Side-chain substitutions in a minibinder against a MerR-type helix-turn-helix protein

The target, an HTH MerR-type domain-containing protein from Actinomycetes, possibly represented by a single domain: MADSSEPDRIGIRAVSELTGLSIDTLRWYEREGLLPLVERGTGGRRRYSPAAIRFIRLVQALRRTGMPVDDVRAFVRMGSGLEWHDRRTALLERHAAAIEQQIGQLCQDLAVVRDKIAHHRDLKRRGLDCEDEIGTAAPGARPPGEAAPRTKRAAGTTRTTEDRNEHA

The starting design, a 71-residue minibinder: SNDEQRLFERIRAKIKELWPILSKLDKELDRLEAEGKSKENKKKIKEVKKKIKEVSKVLNALEEIVFDMIT

Modelled complex:
């Protein structure tokens, strides 16, 4: 083994196993200009060094956060000198702001889901059959008759259950 | 801390040890696949693929630790 030199290369199949990325994704990343260290060996086969794997991991990390491909490309093509640090930081700050906006949207979506859960729990507690209202409601809307009791419910409902309740 | 630096160096040394192993397995797989589809050869291919998967799991875990350390 070479101590500090570039060791033997590996092929795209081994890279796929190592990184968990599909071969198609690896080829696509290369075509999009995200993987500058990919070399071609015998027969035109892709060959990857350890440095190429570290670049793939950087791309994976940025993409996992939802960073758009164009921004990842800009990030990996920037130079490594001090003059590029401010540009990389600005790009990351913009992406962090985009993530904060997504968090706000997810919080709103969660509130909608929680309202639906509370609504359906209220229907169950009141003995209403949600199926009677499905054909009359738009998605996400409150049916006009949903609060009305549909009281023909099983008289065999026992009393079992004011606590409750519980049972069984 | 001094403990973190020693851990980092040990992890990097292990990565340097494992990478040639993965490279040799990958080359062996290429060679076996070029030799054709005998029953014995298919069994060897399966064994090499399993070893690649095992080494790759360890190597990936070590590389992730290094990545987190250097951010």
């Amino acid at each position: 083994m070479a101590d500090s030199s570039e060791p033997d290369r590996i092929g795209i199949r081994a890279v796929s196993e190592l990184t968990g990325l599909s071969i198609d994704t690896l080829r696509w990343y290369e075509r999009e200009g995200l993987l500058p260290l990919v070399e071609r060996g015998t027969g035109g086969r892709r060959r990857y060094s350890p440095a190429a794997i570290r670049f793939i991991r950087l791309v994976q990390a940025l993409r996992r956060t939802g960073m758009p491909v164009d921004d990842v490309r800009a990030f990996v093509r920037m130079g490594s000198g001090l003059e590029w640090h401010d540009r990389r930081t600005a790009l990351l700050e913009r992406h962090a702001a985009a993530i904060e906006q997504q968090i706000g949207q997810l919080c709103q979506d969660l509130a909608v889901v929680r309202d639906k859960i509370a609504h359906h729990r209220d229907l169950k507690r009141r003995g209403l059959d949600c199926e009677d209202e499905i054909g009359t409601a738009a998605p996400g809307a409150r049916p006009p008759g949903e609060a009305a009791p549909r009281t023909k419910r099983a008289a065999g409902t026992t009393r079992t259950t004011e606590d409750r309740n519980e049972h069984a | 801390s001094n403990d973190e630096q020693r851990l980092f160096e040990r992890i990097r040394a292990k990565i340097k040890e494992l990478w040639p192993i993965l490279s040799k397995l990958d080359k062996e797989l290429d060679r076996l696949e070029a030799e054709g589809k005998s029953k014995e050869n298919k069994k060897k291919i399966k064994e090499v693929k399993k070893k690649i998967k095992e080494v790759s799991k360890v190597l990936n875990a070590l590389e992730e630790i290094v990545f987190d350390m250097i951010t």

The target site comprised a loop (D8 to G11), a helical stretch (R13, A14, E17, L18), strand residues R45 and R47, and a segment from Y48 into a further helix bearing I53, R54, R57, L58 and A61. Two binder helices lay across it. All structures and changes in binding described here were computed, not measured. Each trial altered the incumbent, the best design so far, and was compared with it.

Trial 1. L22V/E63L changed binder L22, in helix 1 against target I10, and E63, in helix 2 against target R57. Predicted affinity fell sharply, and the starting design remained the incumbent. The variant could not be placed reliably. The shorter valine may have lost its reach to I10, but the two effects were not separated.

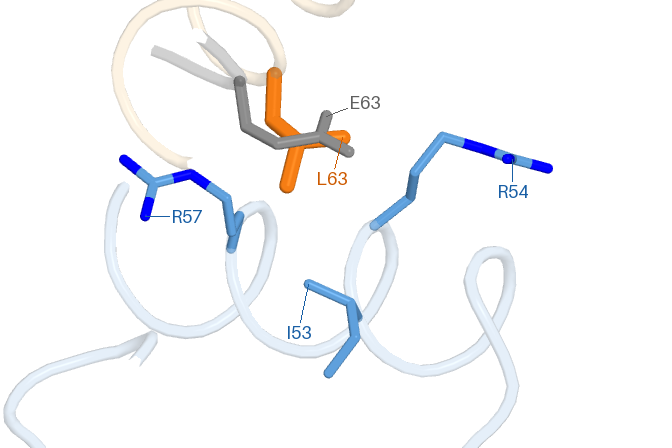
E63L beside target I53, R54 and R57, with the old side chain gray, the new one orange and target residues blue. Here and below, any dashes link polar atoms that lie close in one sampled model; the text counts only contacts that most of the models share.

Trial 2. S23V/K53Y replaced binder S23, which touched target D8 and hydrogen-bonded to the R9 backbone, and K53, which grazed target E17. The pair was expected to hurt and was discarded. V23 met target D8 and I10 without the hydrogen bond, Y53 remained peripheral, and binder N60 gained contact with target L18, including a backbone hydrogen bond. Losing the serine hydroxyl was a plausible cost.

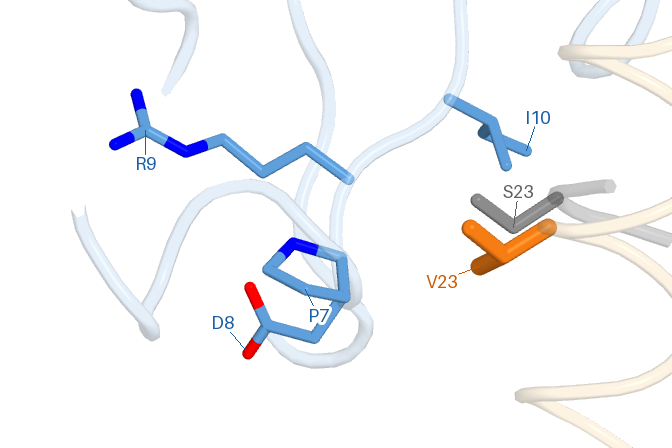
S23V with target P7, D8, R9 and I10.

Trial 3. K16D/E63F altered binder K16, which only brushed target D3, and E63, next to target R57. Predicted affinity was essentially unchanged, so the incumbent stayed. D16 made no lasting contact, whereas F63 lay against target P50, I53, R54 and R57, and binder F67 reached target R57 and L58. However, binder D26 lost contact with target I10, and both D26 and D30 lost salt bridges to target R47. Gains and losses may have cancelled.

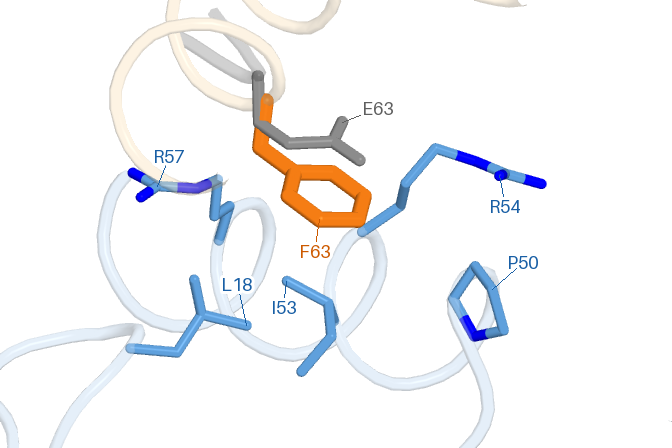
E63F with target L18, P50, I53, R54 and R57.

Trial 4. D26F replaced a helix 1 aspartate that touched target I10 and A14, hydrogen-bonded to the G11 backbone and paired with R47. The result was a predicted loss, with no dependable model of the complex. Phenylalanine can make neither polar interaction and was probably too bulky so near the target backbone.

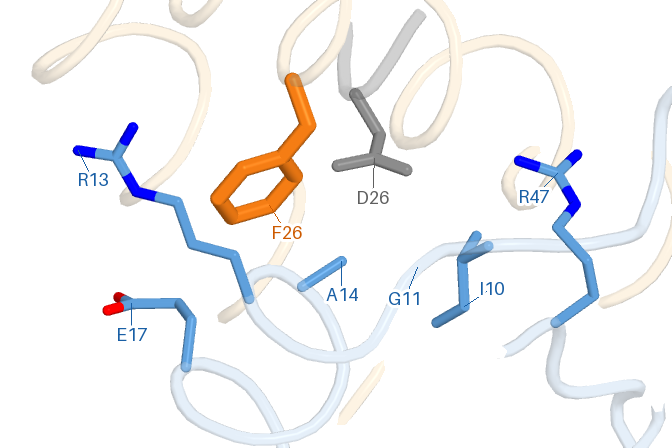
D26F with target I10, G11, R13, A14, E17 and R47.

Trial 5. N60E changed the helix 2 asparagine that hydrogen-bonded to target R57. Predicted affinity fell, and the binding position became uncertain. Although glutamate complements arginine in charge, its extra length may have suited this space less well than the compact, neutral amide.

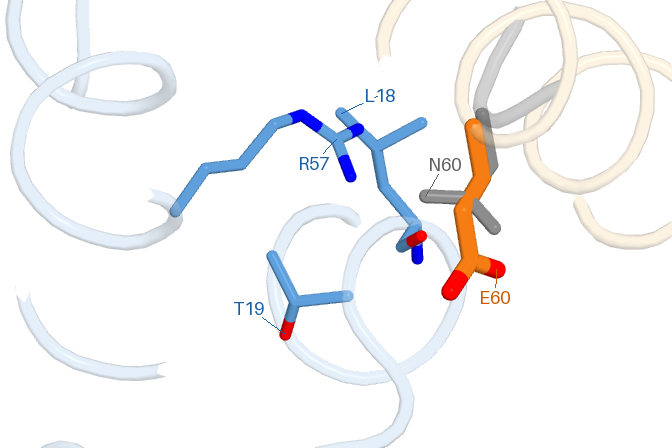
N60E laid onto the earlier design's pose, with target L18, T19 and R57.

Trial 6. E17M/L29Y altered two helix 1 residues: the binder's own E17, which had no sustained target contact, and L29, which rested against target R13. No appreciable change in binding was predicted, and the pair was not kept. M17 stayed clear of the target and Y29 still met R13, suggesting that either leucine or tyrosine could cover that arginine.

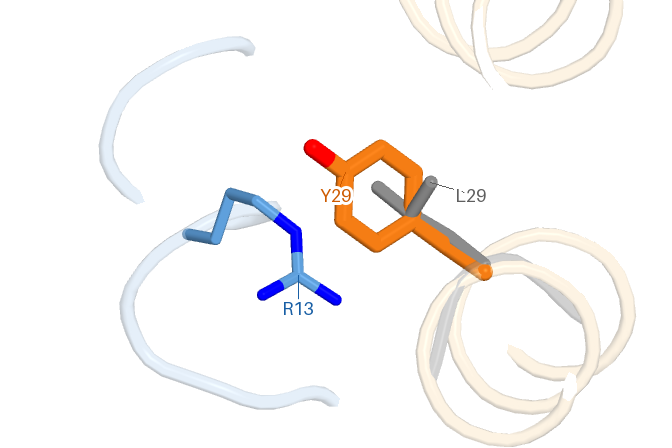
L29Y with target R13.

Trial 7. E63D shortened the binder's acidic side chain beside target R57. Predicted affinity held level, leaving the incumbent in place. D63 kept the contact and formed a salt bridge with R57, while binder S23 gained a hydrogen bond to the target P7 backbone. Exposed charge pairs may return little more than the cost of shedding their water.

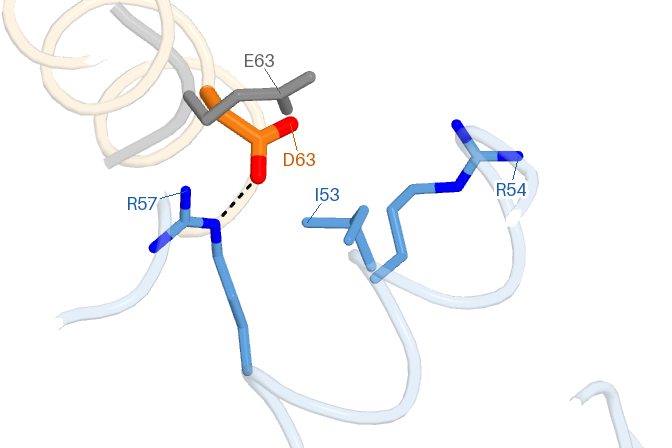
E63D with target I53, R54 and R57.

Trial 8. N60F/E64A replaced binder N60, the hydrogen-bond partner of target R57, and E64, at the fringe of the same arginine. This was expected to hurt, and no reliable complex emerged. Removing polar groups around R57 was a possible cause, though neither substitution could be blamed alone.

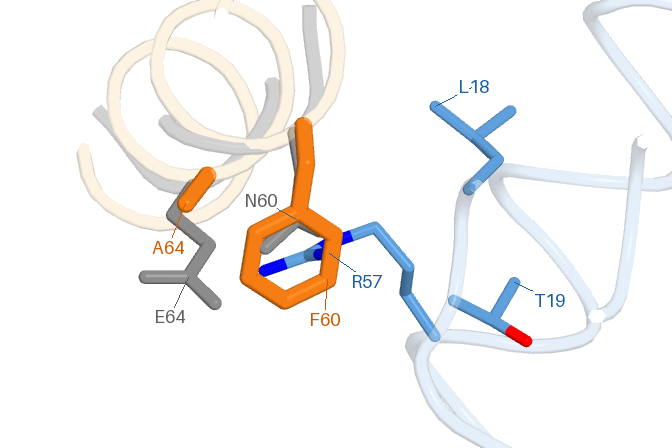
N60F/E64A with target L18, T19 and R57.

Trial 9. K16R/L59D changed binder K16, marginally in touch with target D3, and L59, in helix 2 against target L18. A large predicted loss followed, without a trustworthy binding position. Since K16R was conservative, the likelier cause was the charge placed against a hydrophobic leucine.

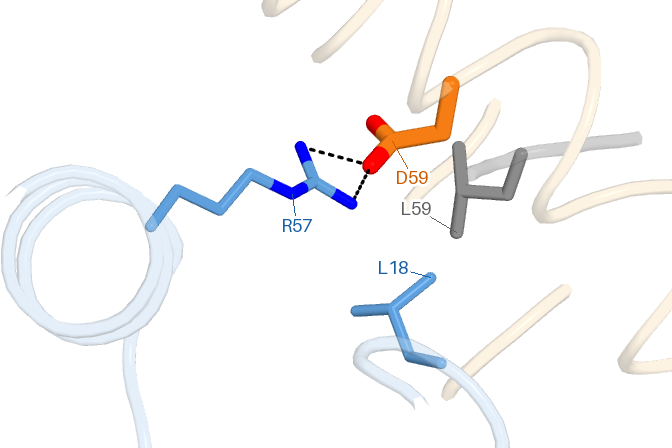
L59D with target L18 and R57.

Trial 10. S56L enlarged a helix 2 serine that sat against target E17 and L18. Predicted affinity dropped, and the binder's placement was unclear. Leucine could suit L18 chemically, but the helices probably approached too closely here to admit it.

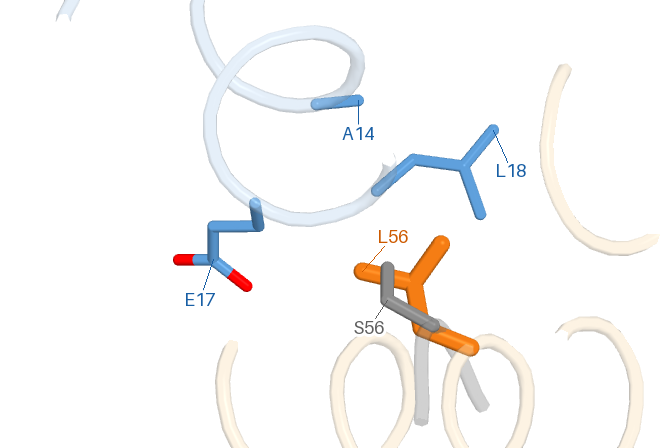
S56L with target A14, E17 and L18.

Trial 11. E33R/N60I replaced binder E33, salt-bridged to target R13, and N60, hydrogen-bonded to target R57. The pair was expected to hurt greatly, and the complex could not be modelled with confidence. R33 would set like charges together and I60 could not keep the hydrogen bond, so both may have contributed.

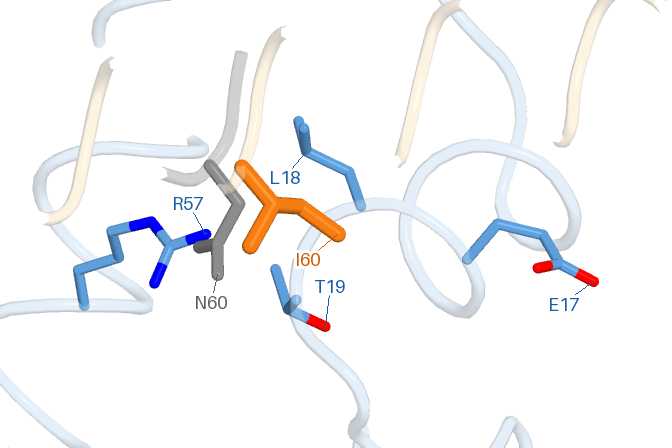
N60I with target E17, L18, T19 and R57.

Trial 12. E33M exchanged the helix 1 glutamate paired with target R13 for a neutral side chain. It gave a predicted loss and an unresolved binding position. As this substitution stood alone, it suggested that the negative charge mattered, consistent with trial 11.

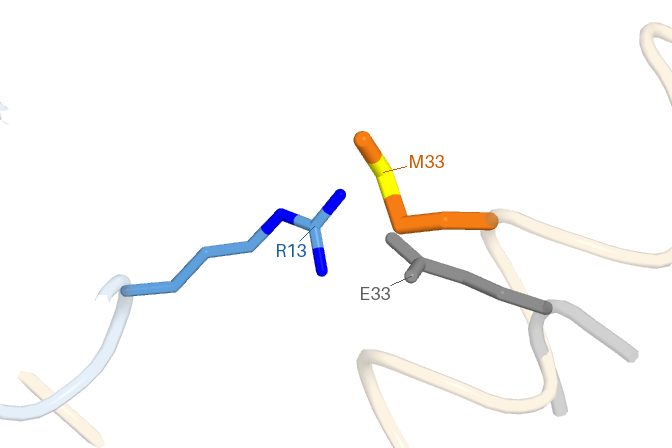
E33M with target R13.

Trial 13. F67S removed the aromatic ring near the end of helix 2 that covered target A61. Predicted affinity fell steeply, and no credible arrangement was found. The ring probably served as a hydrophobic anchor that a small polar residue could not replace.

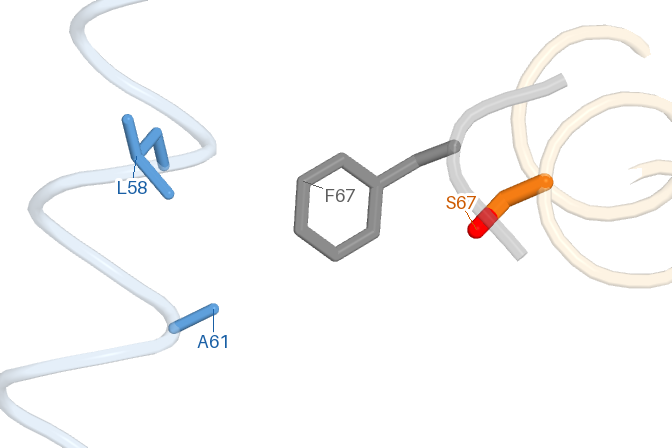
F67S with target L58 and A61.

Trial 14. K53S/E64K altered two peripheral helix 2 residues, K53 near target E17 and E64 near target R57. The outcome was a predicted loss, with the complex poorly defined. Such slight contacts hardly explained it, although both substitutions weakened charge complementarity and may have acted at a distance.

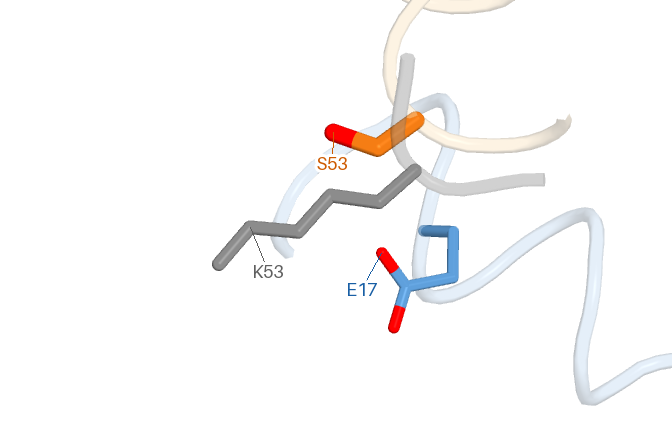
K53S with target E17.

Trial 15. S56Y put an aromatic ring in place of the binder serine adjoining target E17 and L18. The predicted loss was large, and the variant had no dependable placement. Tyrosine fared worse than leucine had, as would be expected if space here were limited.

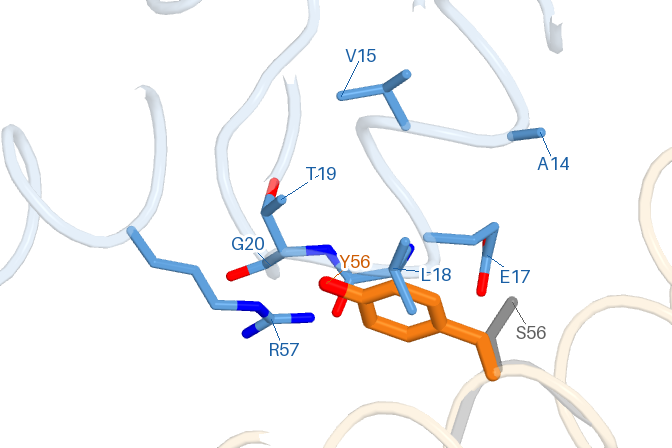
S56Y laid onto the earlier design's pose, with target A14, V15, E17, L18, T19, G20 and R57.

Trial 16. R12M/E63F changed binder R12, in helix 1 without a persistent target contact, and E63, against target R57. Predicted affinity rose greatly, and this variant became the incumbent. M12 just reached target R54, F63 covered target P50, I53, R54 and R57, and binder F67 extended to target R57 and L58. Binder D26 and D30 again lost their salt bridges to target R47. The ring plausibly buried nonpolar surface, including the arginine stems, yet it had made the same contacts in trial 3 without a net predicted gain. Removing a positive charge near R54 may have helped here, or K16D may have masked a benefit there; neither substitution could be credited alone.

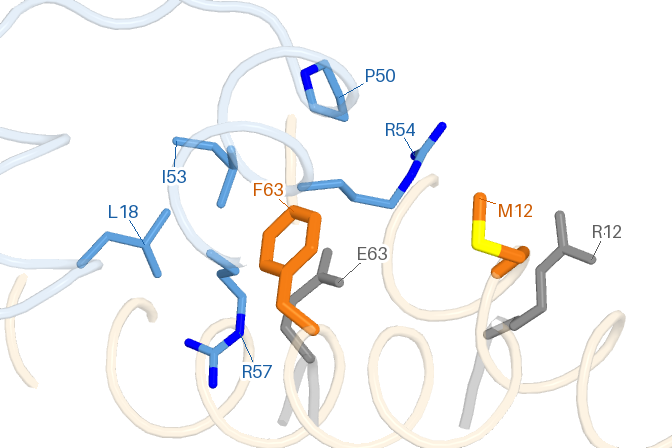
R12M/E63F with target L18, P50, I53, R54 and R57.

Trial 17. I70E, made on the R12M/E63F incumbent, replaced an isoleucine at the end of helix 2 that had no regular contact with the target. It gave a predicted gain and was carried forward. E70 formed a salt bridge with target R54, and binder M12 settled against the same residue. The likely benefit was a new charge pair obtained without giving up an existing contact.

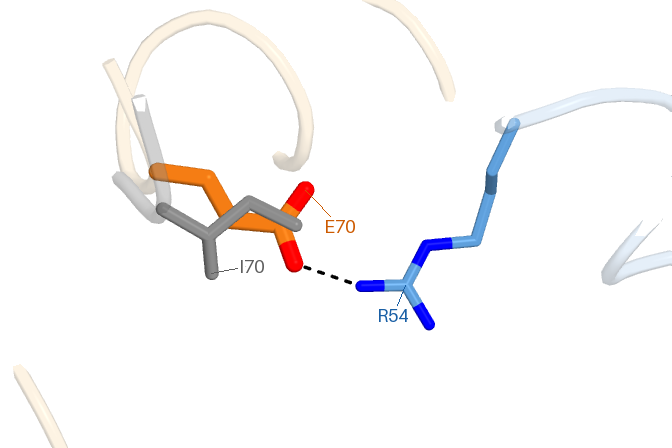
I70E with target R54.

The best design overall, R12M/E63F/I70E, had a confidently modelled interface and a large predicted gain over the start.

Its sequence was: SNDEQRLFERIMAKIKELWPILSKLDKELDRLEAEGKSKENKKKIKEVKKKIKEVSKVLNALFEIVFDMET

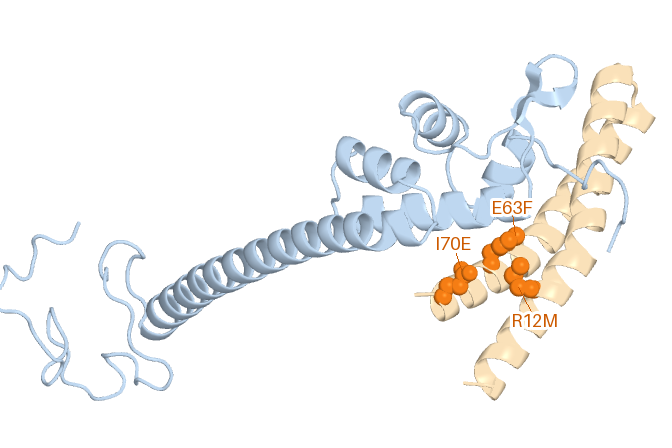
The final complex, with the target pale blue, the binder pale orange and side chains differing from the start as orange spheres.

On helix 1, the predictions favored keeping polar partners for the target's loop and R13: binder S23 and D26 for backbone hydrogen bonds, and acidic E33 for a salt bridge. Binder D30, paired with target R13 and R45, and W19, spanning target D8, I10, S49, P50 and I53, also contributed to the modelled interface but were never varied. Binder L22 covered target I10, and position 29 accepted leucine or tyrosine.

On helix 2, they favored a small residue at 56, asparagine at 60, an aromatic anchor at 67 and, less certainly, a hydrophobic residue at 59. The best arrangement surrounded target R54 with binder M12, F63 and E70, combining nonpolar cover with an acidic partner at the rim, even though the salt bridges to target R47 were lost. The predictions disfavored bulk at binder positions 26 and 56, loss of the acid at 33 or the ring at 67 and, on the evidence of paired substitutions, an acid against target L18 or positive charges facing the target's arginines.